Client: The target is an esterase family protein from Polyangium: MNTEQVVVEGKDYTRTVWFIAGPQATEHPLCVFLDGEYYLERVGALPILQELIASQRIPQMSFAFVPSNGPQSRHEDFVCNDRFARFISEDLVRWARNRASTIRGERNLVCGLSLSGLASAHMTLTHPHVFSSALSQSGSFWWERKRFASLARAFPKISSRHWLSVGDQELEDNATHPPTGMRQEFTQVAGVQSAVDALKASGAKVRHHVFHGAHAFEPWRAELADALQWLCSA

The starting binder is a nanobody: QVQLVESGGGLVQPGGSLRLSCAASRSISDFYSVGWYRQAPGKERESVASHLSSGITNYADSVKGRFTISRDNAKNTVYLQMNSLKPEDTAVYYCTTRNRFDLEESWGQGTQVTVSS

Folding the sequences together gives this model.
């Protein structure tokens, strides 16, 4: 897989993205990984994606790995932020389609972990015409006392597809997260359960996967292949 | 930035015991987890024990029942009690922390444990 680094400039954000173009001659989806530096370096996504494509467990597609802009920005961008959702869903997707005209404008995937898992699910609500599938590995759905669940229940119909995972040891509550002091009143497990329930209640297809483990890259790496295969099987 | 300094390693006979200590330069209660990794010559670094901020402890199968991780928040110190040591436990042992906000790890420089007759 040939990875190139390119600067993507949008209205409110500029990011240097790692991009992998899919087949030039065939219309295909775009799969966006938020926290792209973590997915590349800690999850080790590239070998996993290469094997999934070679074994035909997922279709050929284009990939964009979008780095965070550090911990301060993660606490701003990944917490149901409409401007960041627009940057990913509109500015990045427009750039990608100009780069590779066979990337489709709809039924694309967005993936994240922790706070970016929350952001990934949020983008299917704000831009359902662009993203129909989200991966949320140990998503931070405790944010603002489970506000995502309330947002999702406000939609009368959600047709997106979600892999929502969490480790069974993610049982810390009443935590304060540097650098901003963001409060976590509920466990990761409880937050994810609330998102699962709200999305299902509004009609989304949900796979709730509880793995053995904690908030860590190793279980996220271990589940990635199965998660992507399931998300692509619709 | 946290600095981590391990101590307590050394040479010990099979069946012996050692207690490793890790002094942290700031409060260890601020981290998502603290733990110990080890690396034997020619092998990949592997997790030995972890202590989550929730109080949950985890151990590699190869050390369960023999090793105990503990922490003293007042002294900013993490411990690894190693009992019934085997030659296979010979490695450099590293103290680690993991941040809450970005999961970035901090590592000590390591302490050598050698189990040999």
């Amino acid at each position: 897989m040939n990875t190139e680094q390119v600067v993507v400039e949008g209205k409110d954000y500029t990011r240097t993205v790692w991009f992998i173009a899919g087949p030039q001659a065939t219309e295909h989806p775009l799969c966006v990984f938020l926290d792209g530096e973590y997915y590349l370096e800690r999850v080790g996504a590239l070998p996993i994606l290469q094997e999934l494509i070679a074994s035909q467990r997922i279709p050929q597609m284009s990939f964009a790995f979008v780095p965070s802009n550090g911990p301060q920005s993660r606490h701003e961008d990944f917490v149901c932020n409409d401007r960041f959702a627009r940057f990913i869903s509109e500015d990045l997707v427009r750039w990608a389609r100009n780069r590779a005209s066979t990337i489709r404008g709809e039924r694309n995937l967005v993936c994240g972990l922790s706070l970016s898992g929350l952001a990934s699910a949020h983008m299917t609500l704000t831009h359902p015409h662009v993203f129909s599938s989200a991966l949320s590995q140990s998503g931070s759905f405790w944010w603002e006392r489970k506000r995502f669940a309330s947002l999702a229940r406000a939609f009368p119909k959600i047709s997106s597809r979600h892999w929502l995972s969490v480790g069974d040891q993610e049982l810390e509550d009443n935590a304060t997260h540097p650098p901003t002091g963001m409060r976590q009143e509920f466990t990761q497990v409880a937050g994810v359960q609330s998102a699962v329930d709200a999305l299902k209640a509004s009609g989304a297809k949900v796979r709730h996967h509880v793995f053995h483990g904690a908030h860590a890259f190793e279980p996220w790496r271990a589940e990635l292949a199965d998660a992507l295969q399931w998300l692509c099987s619709a | 930035q946290v600095q981590l300094v391990e101590s307590g390693g050394g040479l010990v006979q099979p069946g012996g015991s050692l207690r490793l200590s890790c002094a942290a330069s700031r409060s260890i209660s601020d981290f998502y987890s603290v733990g110990w990794y080890r690396q034997a010559p020619g092998k990949e670094r592997e997790s030995v024990a972890s202590h989550l901020s929730s109080g949950i402890t985890n151990y590699a199968d190869s050390v369960k029942g023999r090793f105990t991780i503990s922490r003293d928040n007042a002294k900013n110190t993490v411990y690894l009690q190693m009992n019934s040591l085997k030659p296979e436990d010979t490695a450099v042992y590293y103290c680690t922390t993991r941040n809450r906000f970005d999961l970035e790890e901090s590592w000590g420089q390591g302490t050598q444990v050698t189990v040999s007759s």

Where do they meet?

Consultant: The nanobody's CDR1 lies against target A214 and H215, and CDR2 against Q169 and E172. CDR3 reaches target Y38, R42, P71, R74, F217 and W220. Numbering is sequential along each chain, with no antibody scheme. All structures and binding effects here are computed, not measured.

Client: Binder F101 touches target P71, P178 and P179, with a backbone hydrogen bond to R74. Binder L103 rests against target H215, F217 and W220. Would F101I with L103E help or hurt?

Consultant: Hurt badly, by prediction, with no reliable pose emerging. A carboxylate probably suits that aromatic patch poorly, though this trial cannot separate the mutations.

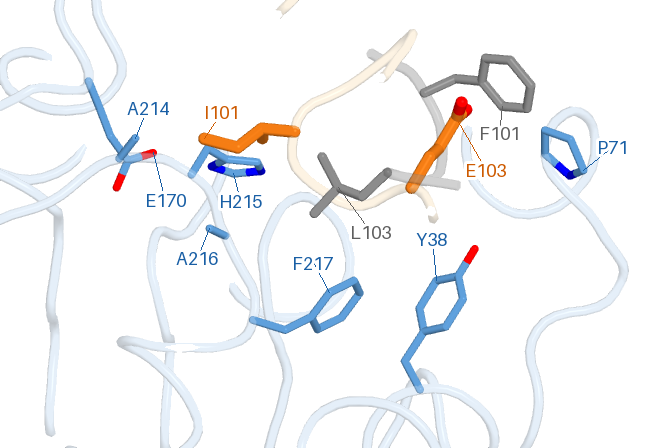
F101I and L103E overlaid on the parent pose near target P71, H215 and F217, with old side chains gray, new ones orange and target residues blue. Throughout, dashed lines are the polar contacts of just the one model drawn; the text counts only contacts that most of the models share.

Client: Binder S53 hydrogen-bonds to target E172, and binder N58 to target Q169. What is your best estimate for S53Y with N58Y?

Consultant: Much weaker binding, by this estimate, and no dependable placement. Two bulky rings may not fit where small polar groups did.

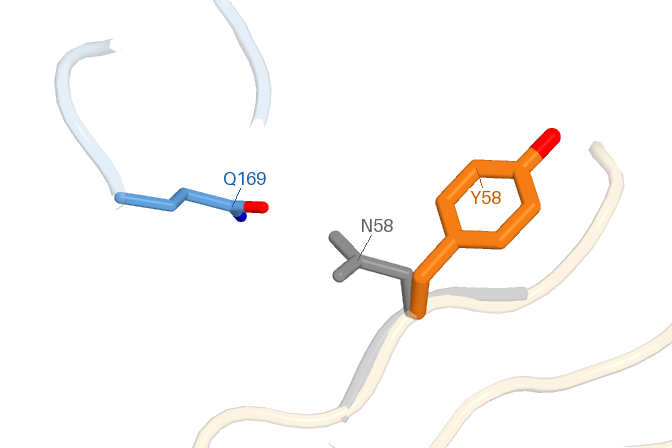
N58Y overlaid on the parent pose beside target Q169.

Client: Binder Y32 lies against target A214 and H215 and hydrogen-bonds to the H215 backbone. Does Y32F strengthen or weaken the complex?

Consultant: It weakens the modelled complex greatly. The pose shifts, and F32 only grazes target E172. Since just a hydroxyl is removed, its hydrogen bond probably anchors the loop.

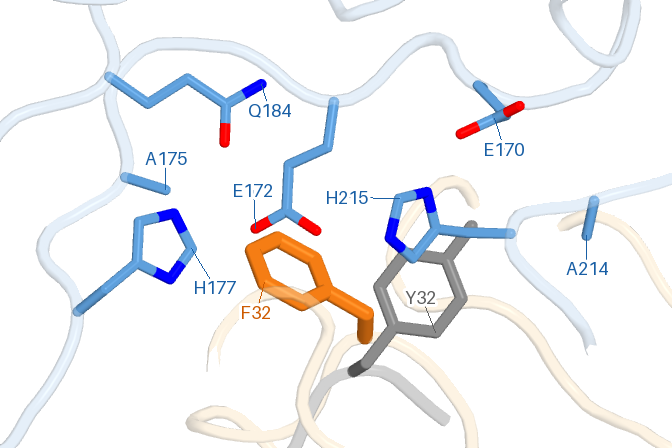
Y32F near target E172, A214 and H215.

Client: Binder S54 touches target E172, and binder R100 forms a salt bridge with it. Should S54Y with R100N be considered a gain-of-binding variant?

Consultant: No, a large loss is predicted, with no trustworthy pose. Added bulk at 54 or a short polar group at 100 could be responsible.

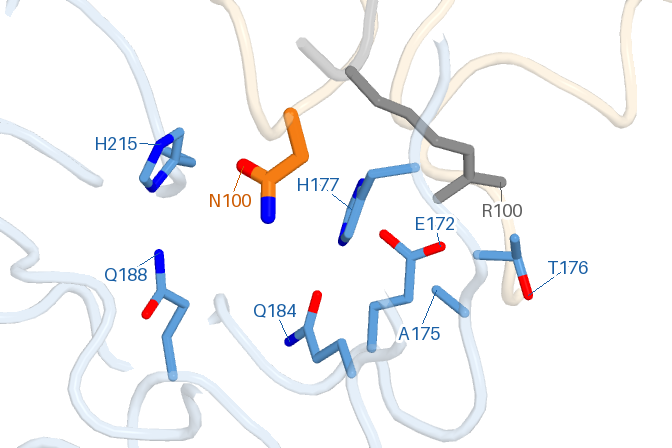
R100N near target E172, H177 and H215.

Client: Back to binder F101, beside the target's prolines and R74. Would you keep F101L or drop it?

Consultant: Keep it; predicted binding improves. L101 still touches target P71 and P178, but loses P179 and the R74 bond. The contacts don't explain the gain, though a smaller, flexible side chain may fit more easily. The parent sequence now carries F101L.

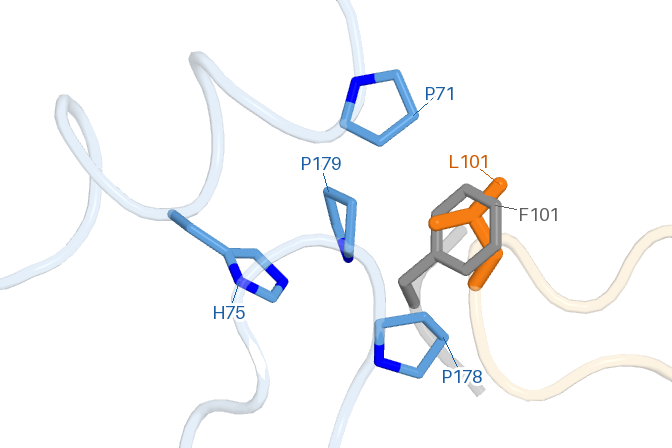
F101L among target P71, H75, P178 and P179.

Client: Binder S54 touches target E172, while binder R100 pairs with that glutamate and touches P178. S54K with R100L: good idea or bad?

Consultant: Good idea; predicted affinity rises, and both join the parent sequence. The pose shifts. K54 meets target L171, while L100 nestles against E172, H177 and H215 and hydrogen-bonds to H215 through the backbone. Binder L101 now reaches target H75. Snug packing may outweigh the lost salt bridge, but neither mutation is tested alone.

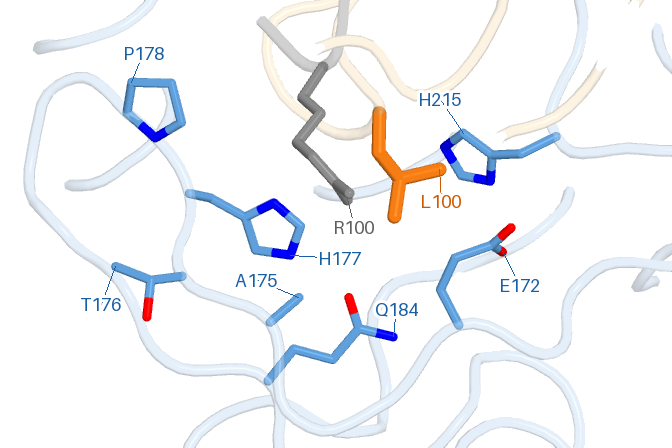
R100L beside target E172, H177 and H215.

Client: Binder L101 now sits among target H75, L115, W142 and H177, with a backbone bond to R74. Would L101Y help or hurt?

Consultant: Hurt, the prediction says. Y101 touches only target H177 and P178, and binder L100 loses its backbone bond. Tyrosine seems too large or polar for leucine's niche.

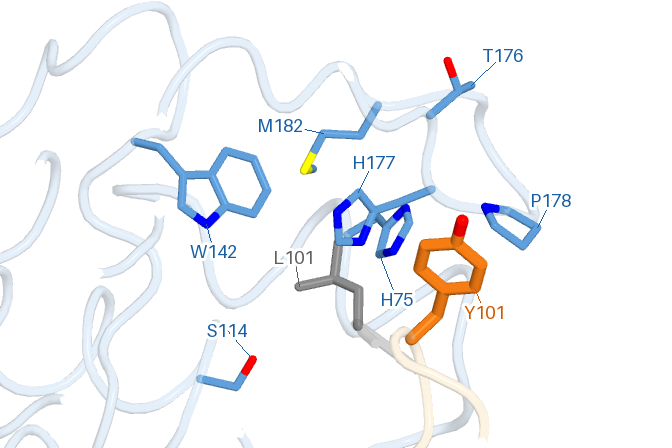
L101Y near target H75, W142, H177 and P178.

Client: Binder Y32 contacts target E172, A214 and H215, bonding to the last. Binder L103 touches target Y38, F217 and W220. How do you estimate Y32W with L103F?

Consultant: It weakens binding, by this estimate. F103 adds target L113 and H215, but W32 loses the hydrogen bond, as does binder L100. That fits a role for the Y32 hydroxyl, without clearing F103.

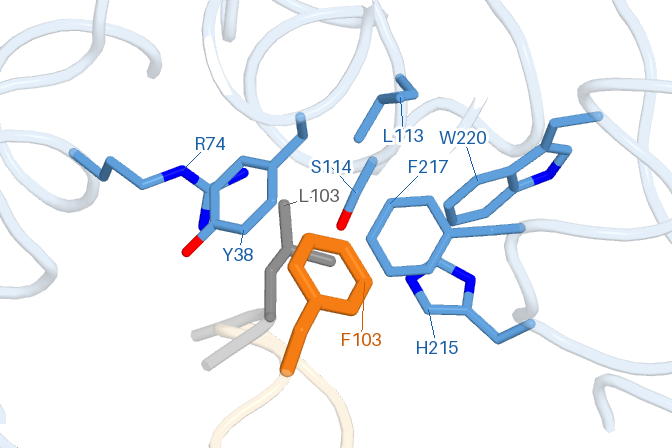
L103F among target Y38, L113, F217 and W220.

Client: Binder I56 leans on target Q169, and binder D102 on target P71. Does I56L with D102G strengthen or weaken the complex?

Consultant: It weakens it sharply in the model. L56 still meets Q169, but G102 has no lasting contact, and binder L101 leaves target H75. Glycine may loosen CDR3, although I56L could contribute.

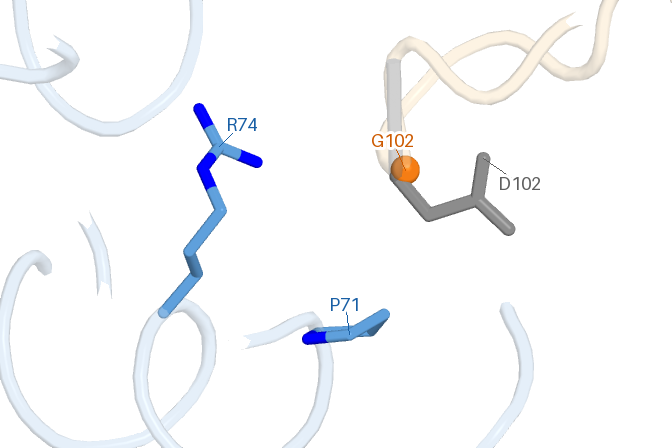
D102G near target P71 and R74.

Client: Binder L100 fits against target E172, H177 and H215, with its backbone bond to H215. Is L100D a gain-of-binding variant?

Consultant: No, it is predicted to lose binding. D100 keeps its hold on H215 but puts negative charge beside E172, which loses its bond to binder S53. Repulsion is a likely cause.

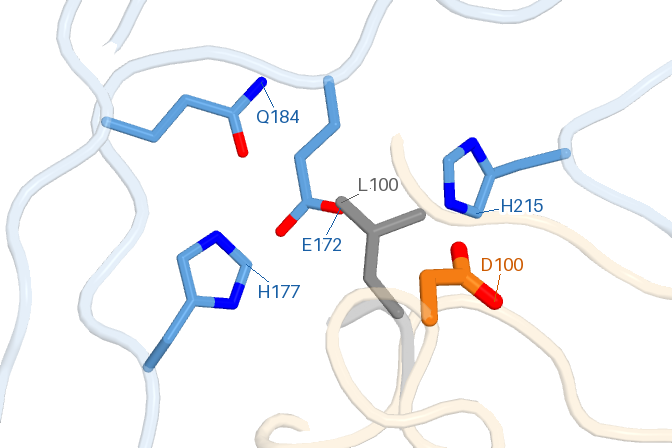
L100D beside target E172, H177 and H215.

Client: Take that same L100, plus binder L101 among target H75, L115, W142 and H177. Would you keep L100P with L101F?

Consultant: Drop it; predicted binding suffers heavily. F101 adds target M182 and a backbone bond to S114, but P100 retains only H215, and binder Y32 loses packing against target E172 and H215. Proline's rigidity or phenylalanine's bulk may disturb the neighbouring loops.

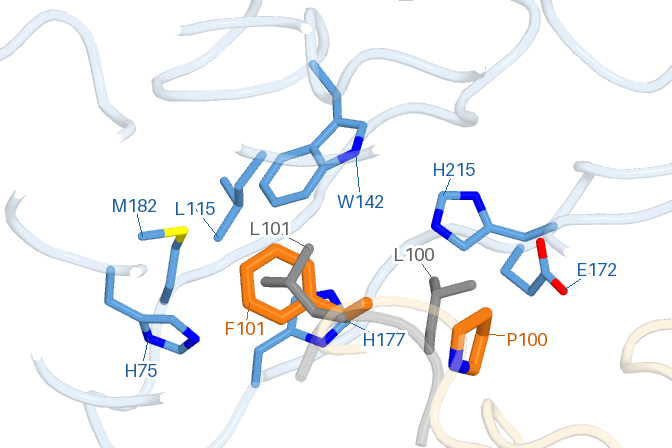
L100P and L101F near target H75, W142, M182 and H215.

Client: Binder S53 hydrogen-bonds to target E172, while binder N99 has no stable target contact. Is S53R with N99S a good idea?

Consultant: Yes, computed affinity rises, and both enter the parent sequence. R53 lies along E172 and forms a salt bridge, and binder K54 gains a bond to the target L171 backbone. Positive charge plausibly suits this acidic loop, but S99, still without steady contact, could help indirectly.

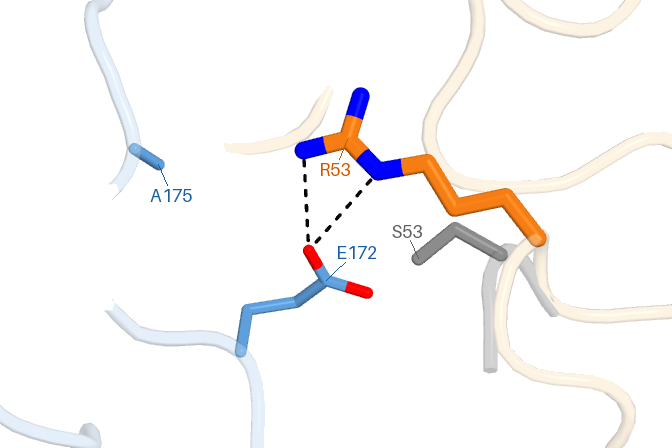
S53R beside target E172 and A175.

Client: Binder L103 touches target Y38, H215, F217 and W220, with a backbone bond to Y38. Would L103M help or hurt?

Consultant: Neither, really, by prediction, so leucine stays. M103 keeps those contacts and adds target L113 and S114. A flexible hydrophobic chain of similar size seems to serve equally well.

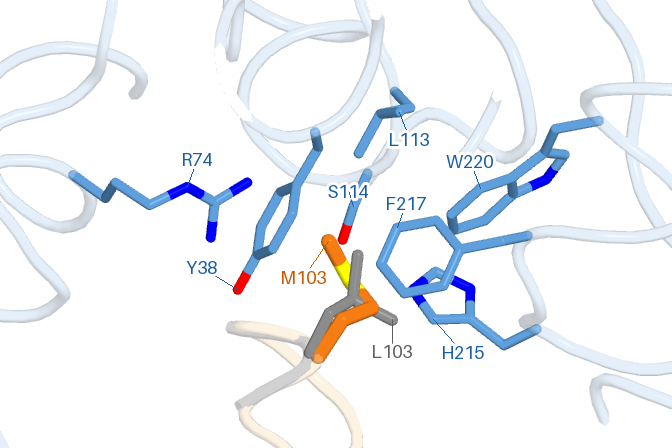
L103M among target Y38, L113, F217 and W220.

Client: Binder R53 has that salt bridge to target E172. What is your estimate for R53K?

Consultant: It preserves binding, by this estimate, and the parent sequence keeps arginine. K53 only brushes E172, so the bridge itself seems dispensable. A positive charge nearby may be enough.

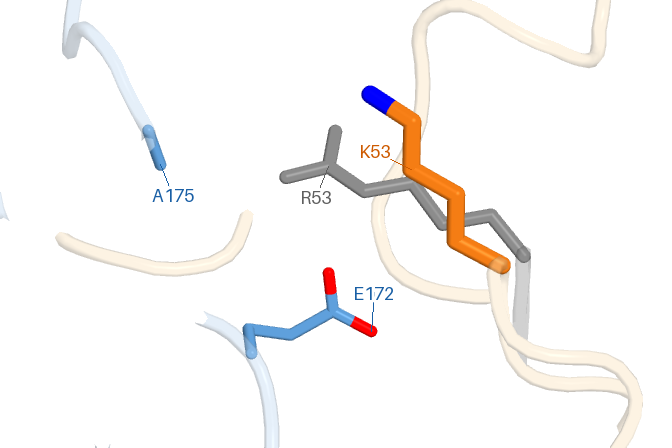
R53K near target E172 and A175.

Client: Binder L100 meets target E172, H177 and H215, and binder L103 meets target Y38, H215, F217 and W220. Does L100Y with L103W strengthen or weaken the complex?

Consultant: It weakens the predicted complex greatly. Y100 bonds to target Q188 and W103 reaches R74, L113 and S114, but both lose their backbone bonds. Binder framework residues Y37 and S47 also lose contacts with target E218. The larger rings may prop the nanobody away.

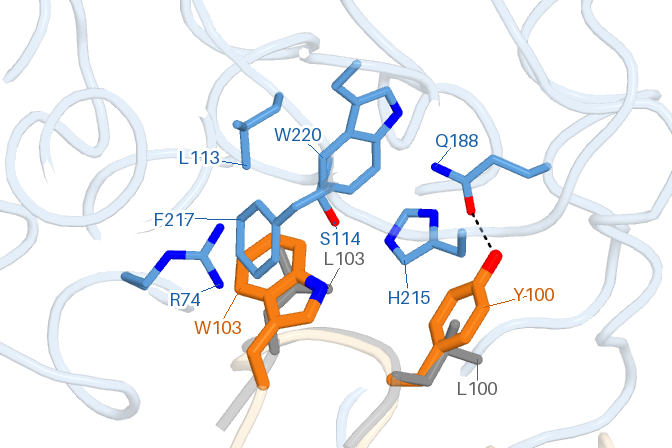
L100Y and L103W near target Q188, H215, F217 and W220.

Client: Binder R98 touches target F217 and sits near the like-charged R42, which forms a salt bridge with binder E105. Does R98H with E105S gain binding?

Consultant: No, it loses binding in the model. H98 scarcely reaches R42, S105 makes just a hydrogen bond to it, and binder D102 loses a salt bridge to target R74. Any relief from repulsion apparently fails to cover those losses.

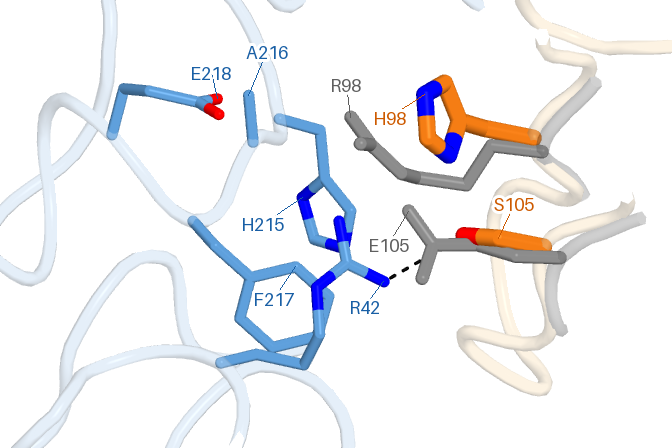
R98H and E105S near target R42 and F217.

Client: Binder L100 sits by target E172, H177 and H215, and binder E104 touches target P71. Keep or drop L100E with E104P?

Consultant: Drop it; predicted binding falls steeply, with no credible pose. Glutamate could repel E172, as aspartate seemed to, and proline could distort CDR3.

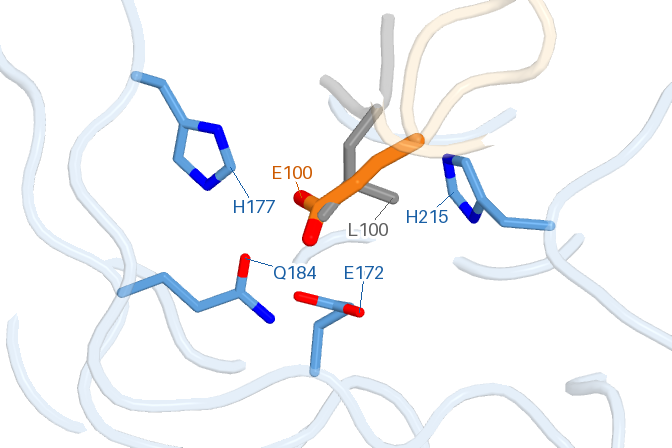
L100E overlaid on the parent pose near target E172, H177 and H215.

Client: Which design comes out best?

Consultant: The one carrying S53R, S54K, N99S, R100L and F101L. It is predicted to bind far better than the start, with a confidently modelled interface: QVQLVESGGGLVQPGGSLRLSCAASRSISDFYSVGWYRQAPGKERESVASHLRKGITNYADSVKGRFTISRDNAKNTVYLQMNSLKPEDTAVYYCTTRSLLDLEESWGQGTQVTVSS

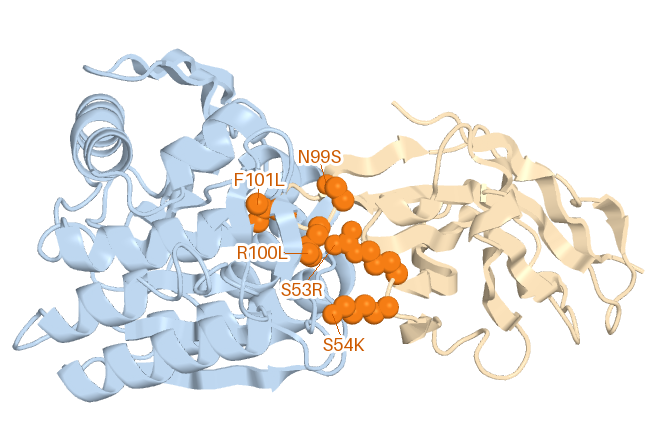
The final complex, with the target pale blue, the binder pale orange and the changed side chains as orange spheres.

Client: So what does this target want from a binder?

Consultant: The predictions favor medium-sized hydrophobic side chains in CDR3: leucine at 100 against target H177 and H215, leucine at 101 by L115 and W142, and leucine or methionine at 103 against Y38, F217 and W220. They favor tyrosine at 32 for its bond to the target H215 backbone, and positive residues at 53 and 54 facing E172 and D173. Binder D102 and E105 appear worth keeping opposite target R74 and R42, though the evidence for these charges comes mostly from paired mutations.

They disfavor losing the Y32 hydroxyl, putting an acid at 100 or placing a ring at 101. Variants with rings at 100, 103 or in CDR2, an acid at 103, or new glycine or proline in CDR3 also fare poorly, always alongside another mutation. Extra contacts alone do not ensure better predicted binding.